The target is heterocyst ferredoxin from Nostoc sp.

Target sequence: ASYQVRLINKKQDIDTTIEIDEETTILDGAEENGIELPFSCHSGSCSSCVGKVVEGEVDQSDQIFLDDEQMGKGFALLCVTYPRSNCTIKTHQEPYLA

Starting minibinder: NLLRELIMKIYQEILKIMRDEKKAMRARVKEYLRKNGLDSEPTRRMAVRHVNAFFRILFRMARSIAEELLAKAQ

A model of the two together, with the target as the first chain:
């Protein structure tokens, strides 16, 4: 299945909706559509790629950096995050991690 | 500048083609697994990750080439 994923960030002048299939990470899907997002480890072990899910469902079961409180606030490591519904994700959220 | 706009337009078309090719490759590898009695959830997941990683490299190369062409197109 494929989903409509809206990526937003005012400071970066990003507000675009792209199609990402359930087997492609949000980070990879953005690159495949020409949208450059920050990353470092690509393995879910750092916070460089972090975004915030504001609507919809994702699967980030491979992540090992964020704690339960951070995930409860909607933070997700986009390098290991897969869409599971149409969703809206704020990008470039590393500065806002608690 | 018209040349820079053309470079970006071609780059976007290449990405569109590559997204289609990635999906096709995943489908063909999955079909190979089914036809050969190798289709298990762990094996299918590993095969998908392999194809995705291969294309991740290709998409980064496509961006690098487009950036190089844009730099030359001043």
């Amino acid at each position: 299945a494929s989903y409509q994923v809206r990526l937003i960030n005012k400071k970066q002048d990003i507000d675009t909706t792209i199609e990402i299939d359930e087997e492609t990470t949000i980070l990879d899907g953005a690159e495949e559509n020409g949208i450059e997002l920050p990353f470092s480890c690509h393995s879910g072990s750092c916070s460089s790629c972090v975004g915030k899910v504001v609507e919809g469902e994702v699967d980030q079961s491979d992540q090992i950096f964020l704690d339960d409180e951070q995930m409860g606030k909607g933070f997700a490591l986009l390098c290991v995050t897969y869409p599971r519904s149409n969703c809206t994700i704020k990008t470039h959220q590393e500065p806002y991690l608690a | 500048n018209l040349l820079r706009e053309l470079i970006m337009k071609i780059y976007q078309e290449i990405l569109k083609i590559m997204r289609d090719e990635k999906k096709a490759m995943r489908a063909r590898v999955k079909e190979y697994l089914r036809k050969n009695g190798l289709d298990s959830e762990p094996t299918r997941r590993m095969a998908v990750r392999h194809v995705n990683a291969f294309f991740r490299i290709l998409f980064r190369m496509a961006r690098s080439i487009a950036e190089e062409l844009l730099a030359k197109a001043q």

All structures and binding effects described here are computed predictions, not laboratory measurements.

What happens with Q12→F, which puts an aromatic ring on the binder's first helix?

Prediction: Binding is slightly improved. Q12 only grazes target N33, while F12 brushes both N33 and G34. The ring may cover this edge of the site a little better, though such light contact is thin evidence. This mutant becomes the running best.

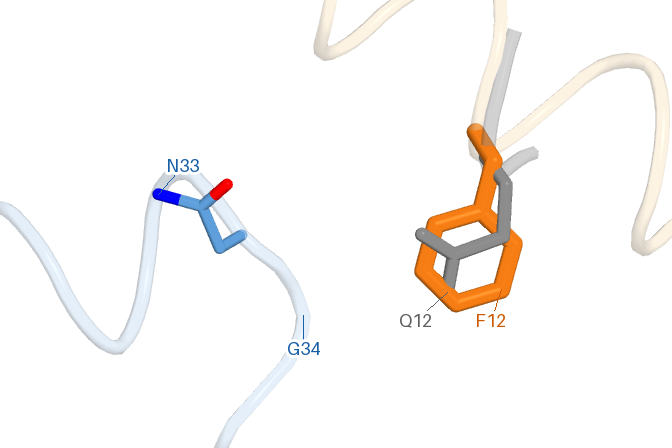
Q12→F beside target N33 and G34, with the old side chain in gray, the new one in orange and target residues in blue. In every panel, a dashed line is a polar contact in that particular model; a bond that most other predictions lack is treated as absent in the text.

How does K9→L, a turn earlier on the same helix, compare?

Prediction: Binding is essentially unchanged. Neither lysine nor leucine keeps up any contact with the target, which may be why the loss of a charge matters little. Elsewhere, binder K22 stops resting against target E32. The running best keeps K9.

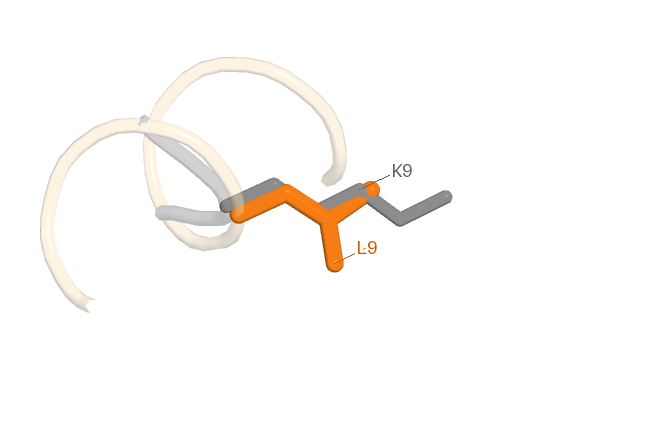
K9→L, with no target residue near enough to draw.

What about F12→R/D20→E/P42→E/A53→D, with two replacements on each helix?

Prediction: The mutant scores far below the running best. Of the old residues, only F12 reaches the target, lightly, at N33 and G34. The mutant has no reliable placement, and the contacts do not explain so large a loss. Added acids could be unwelcome near an acidic target, but no replacement is tested alone.

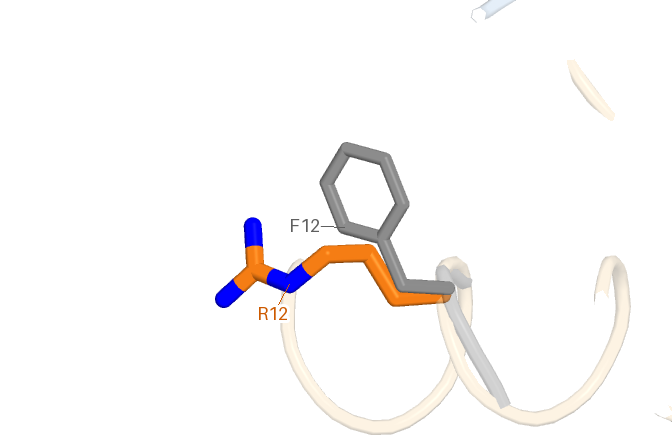
F12→R, with the old binder laid onto the new pose and no target residue close enough to show.

Where does R19→T/R26→N/K30→N/F59→N land, with small polar residues at three sites on the first helix and one on the second?

Prediction: Binding is greatly reduced. In the running best, R19 lies against target E32 and N33 and hydrogen-bonds to the E32 backbone. Binder R26 forms salt bridges with target D21 and E23 and a hydrogen bond with T24. Binder K30 also pairs with E23, and F59 rests on E32. The mutant finds no dependable pose, plausibly because short, neutral side chains offer neither the reach nor the charge these acids favor.

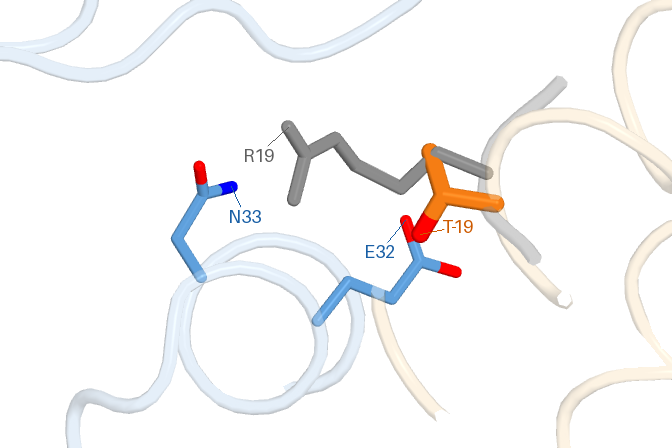
R19→T alongside target E32 and N33.

What does L15→N, in the middle of the first helix, do?

Prediction: It brings a large predicted loss. L15 sits against target N33, and with asparagine there the binder cannot be placed with confidence. The two side chains are fairly similar in size, so leucine's nonpolar surface is probably what counts. Burying an amide means stripping away its water, a cost unless it finds hydrogen-bond partners.

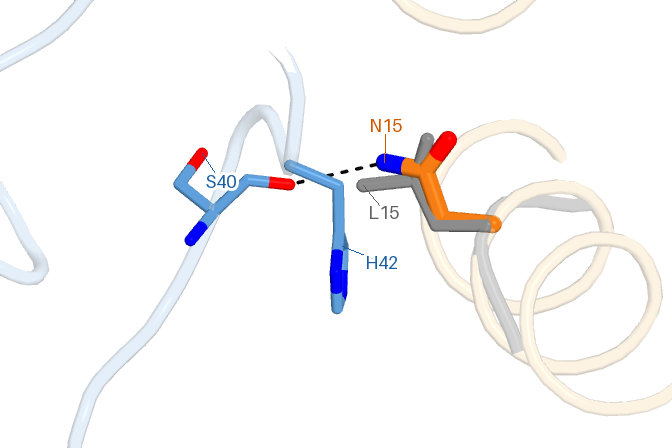
L15→N with target S40 and H42, the old binder overlaid on the new pose.

How does N52→R fare on the second helix?

Prediction: It scores far below the running best. N52 hydrogen-bonds to the backbone of target E23, whereas the arginine mutant has no convincing bound arrangement. A short amide likely fits a spacing that arginine overshoots. Positive charge alone does not seem sufficient, even beside an acidic residue.

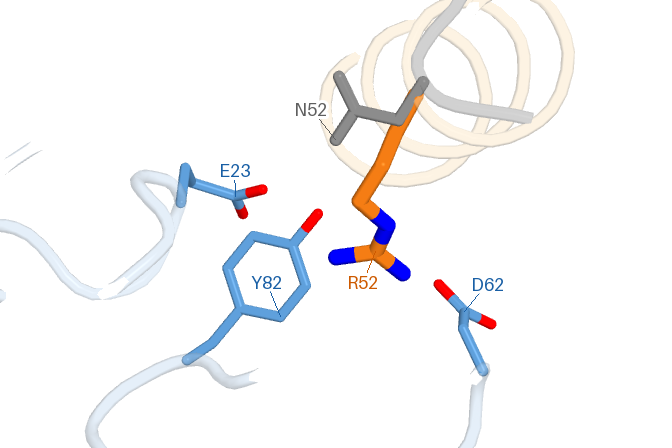
N52→R with target E23, D62 and Y82, the old binder laid onto the new pose.

Farther along that helix, what is the effect of R63→H?

Prediction: Binding is sharply reduced. R63 lies along target E31 and E36, makes salt bridges with both, and hydrogen-bonds to the backbone of G34. With histidine, the binder's position becomes uncertain. Being shorter and mostly uncharged at neutral pH, histidine is presumably unable to bridge the glutamates.

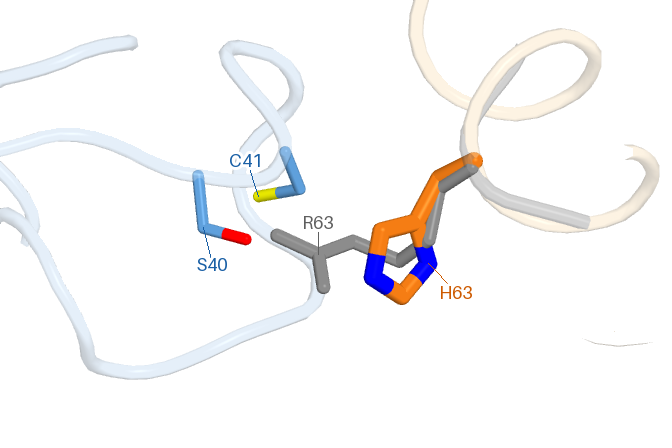
R63→H with target S40 and C41, the old binder superimposed on the new pose.

And R63→A, at the same position?

Prediction: This too is a large predicted loss. Alanine has no counterpart to the charged group that engages target E31, E36 and G34, and no trustworthy pose emerges. With a ring and a methyl group both faring poorly, the likely requirement is arginine's combination of length and charge. R63 stays.

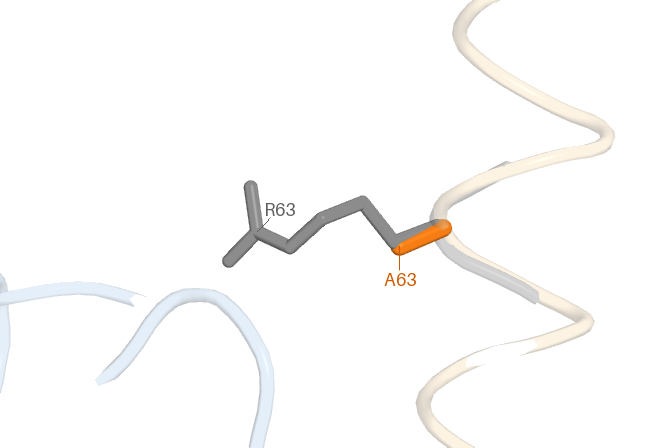
R63→A, with the old binder overlaid on the new pose and no target residue within drawing range.

Back on the first helix, what comes of K23→Y?

Prediction: The mutant scores far below the running best. Binder K23 leans on target D21, while Y23 lies against target D28 and hydrogen-bonds to it. The binder also docks differently, so these contacts are not simply added to the existing interface. The new arrangement appears to be a poorer fit overall, and K23 is retained.

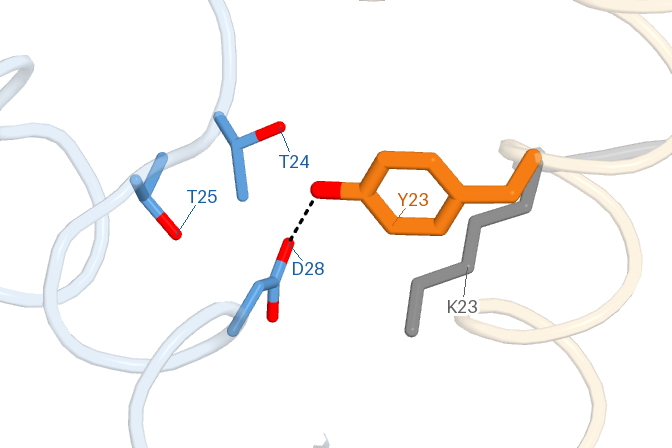
K23→Y with target T24, T25 and D28, the old binder laid onto the new pose.

What happens with A66→K, toward the end of the second helix?

Prediction: Binding is improved. Neither alanine nor lysine holds a lasting contact with the target, so direct interactions do not account for the gain. Longer-range attraction to the acidic surface is one possibility. K66 joins F12 in the running best.

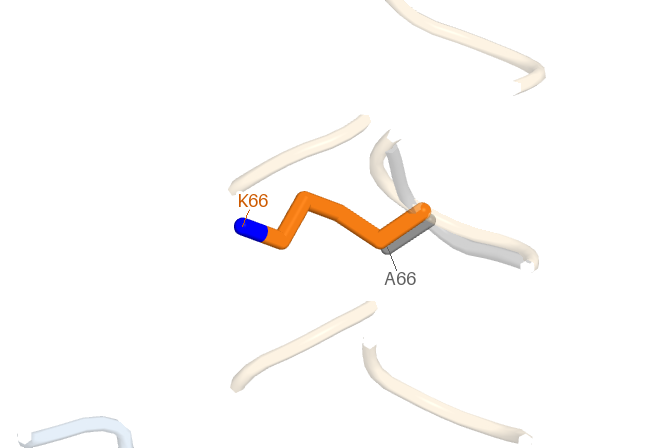
A66→K, with no target residue close enough to appear.

With K66 in place, how does the reversal F12→Q compare?

Prediction: There is a slight predicted loss. The ring's faint contact with target N33 and G34 disappears, and glutamine makes no consistent contact in its place. Binder E67 also ceases to sit near the like-charged target E36, but any relief is apparently too small to compensate. The result agrees with the first mutant, and F12 stays.

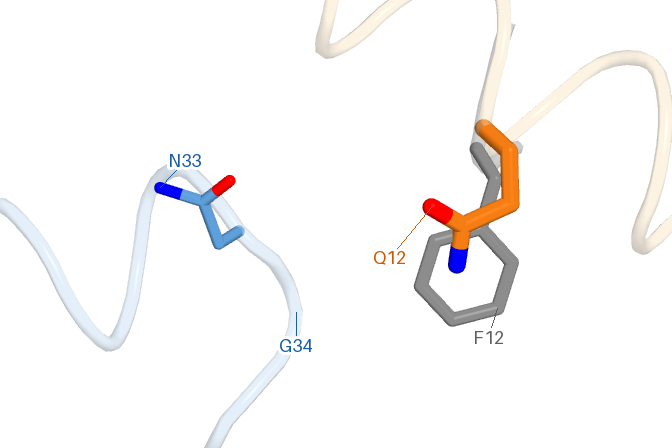
F12→Q next to target N33 and G34.

What does K16→E/M18→L/R44→K/H50→A do, changing two positions on each helix?

Prediction: It scores above the running best. None of these positions touches the target consistently, before or after. Elsewhere, binder R49 gains a hydrogen bond to target Y82, binder K22 no longer rests against target E32, and binder R26 gives up its salt bridge to target E23. The effect may be indirect, perhaps through helix stability or packing, and cannot be assigned to any one replacement. All four are carried forward.

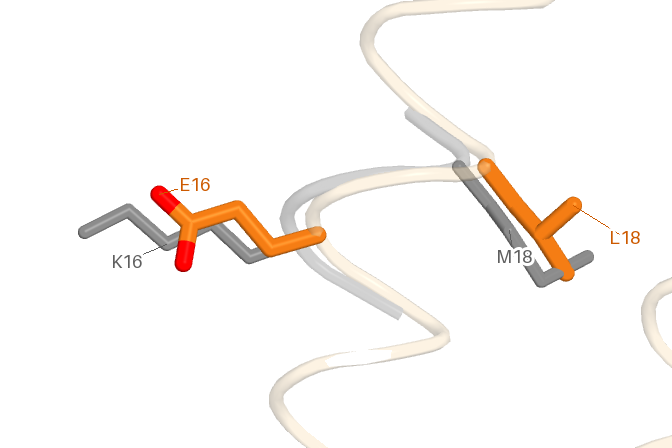
K16→E and M18→L, with no target residue near enough to draw.

How does L15→K/K22→H/N52→R/R60→I, again spanning both helices, turn out?

Prediction: Binding is greatly reduced. In the running best, L15 meets target N33 and N52 bonds to the target's E23 backbone. Binder K22 hydrogen-bonds to target T24 and pairs with E32, while binder R60 lies against target F39 and hydrogen-bonds to H42. The mutant cannot be reliably docked. N52→R already causes a large predicted loss alone, so this result says little about positions 22 and 60 individually.

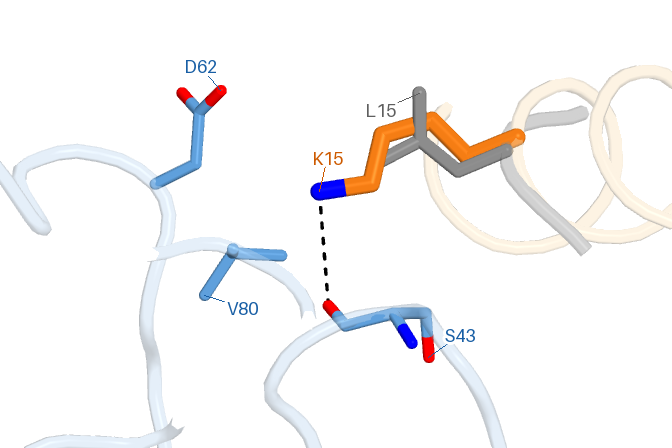
L15→K with target S43, D62 and V80, the old binder superimposed on the new pose.

What about F12→W/L15→H/R26→Q/K30→Q, all on the first helix?

Prediction: The result is a large predicted loss. W12 settles against target G34, and H15 trades leucine's contact with N33 for contact with E32 and hydrogen bonds to the E31 and E32 backbone. However, Q26 makes only a hydrogen bond to target D21, where arginine has a salt bridge plus a bond to T24, and Q30 loses the pairing with target E23.

The changes spread. Binder R45 picks up target E23 and binder K22 rests on E32 again, but R19 stops lying against E32 and R49 lets go of target D62 and Y82. The lost charge pairs plausibly outweigh the new contacts, and the running best stands.

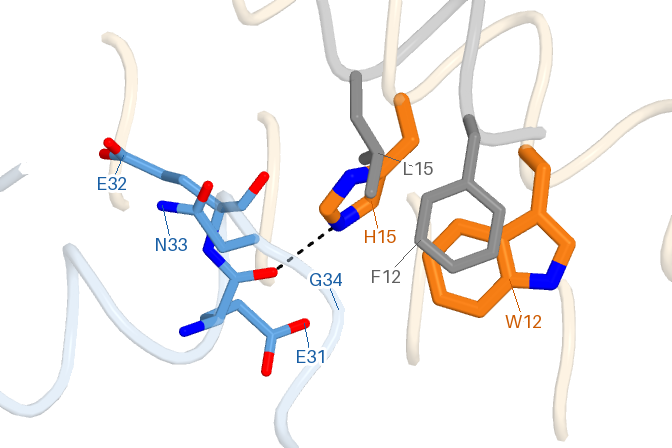
L15→H and F12→W with target E31, E32, N33 and G34.

What follows from E68→R, a charge reversal late in the second helix?

Prediction: Binding is about the same. Neither side chain engages the target, although binder K22 regains its close fit against target E32. Extra positive charge evidently does not help everywhere. The running best keeps E68.

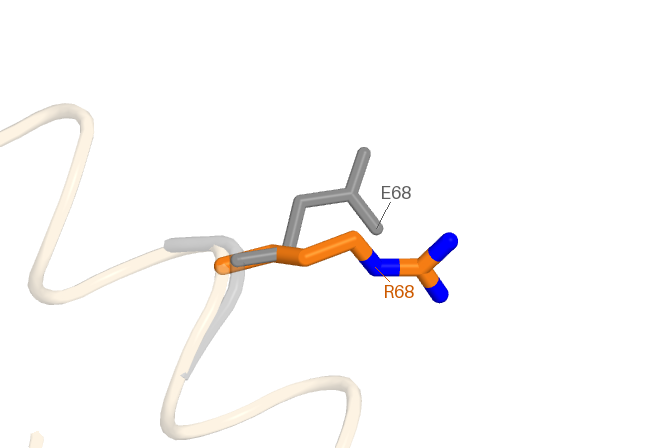
E68→R, with no target residue close enough to show.

How does K30→N, on the first helix, fare by itself?

Prediction: It scores far below the running best. K30 forms a salt bridge with target E23, while asparagine makes no stable contact. Binder L15 also loses its contact with target N33, R26 its hydrogen bond to T24, and R49 its salt bridge to D62. Closer contact of binder F12, K22 and R45 with target G34, E32 and E23, respectively, does not make up for it. The lysine may help hold the whole interface in register, and it stays.

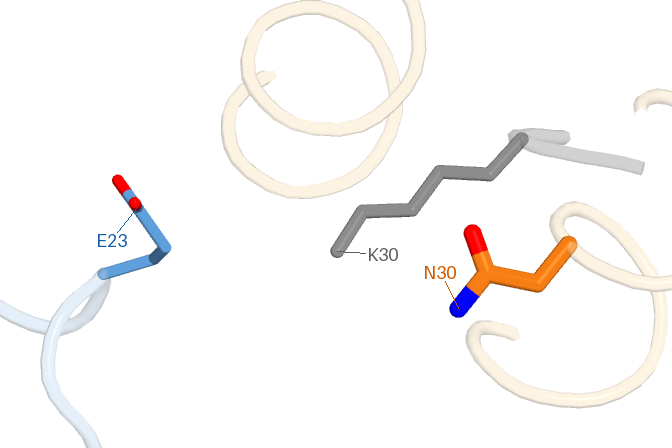
K30→N beside target E23.

The best design overall carries Q12→F/K16→E/M18→L/R44→K/H50→A/A66→K. Its predicted binding is greatly improved over the start, and its interface is modelled with confidence.

Final sequence: NLLRELIMKIYFEILEILRDEKKAMRARVKEYLRKNGLDSEPTKRMAVRAVNAFFRILFRMARSIKEELLAKAQ

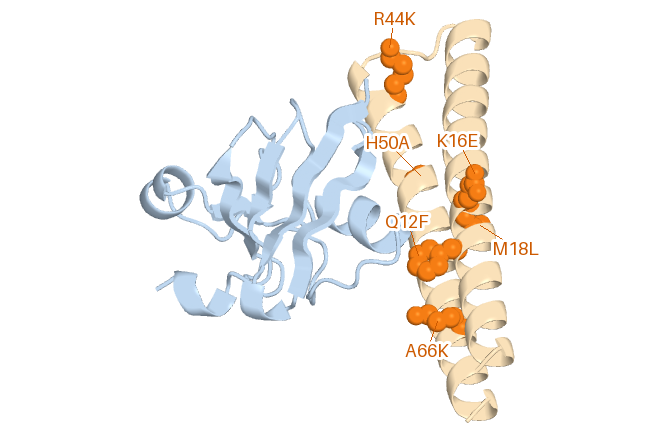
The final complex, with the target in pale blue, the binder in pale orange and side chains that differ from the start as orange spheres.

Against this target, the predictions favor long, positively charged side chains placed to meet particular acids. On the binder's first helix, K22 pairs with target E32, R26 with D21 and K30 with E23, while R19 bonds to the E32 backbone. On the second, R49 meets target D62 and Y82, R56 pairs with D28, and R63 spans E31 and E36. Among these, single replacements give the clearest support to K30 and R63.

Between the charges, the predictions favor nonpolar L15 against target N33 and the short amide of N52 at the target's E23 backbone. Binder V48, F59 and R60 add contact with target E23, E32 and the F39 and H42 patch, respectively, though none is tested alone. Phenylalanine at binder position 12 offers a slight predicted gain, and K66 and the combined replacements at 16, 18, 44 and 50 offer clearer ones without steady contact.

The predictions argue against shorter, neutral residues at binder positions 30 and 63, a polar residue at 15, arginine at 52 and tyrosine at 23. They also discourage accepting new contacts at the expense of the established salt bridges or pose.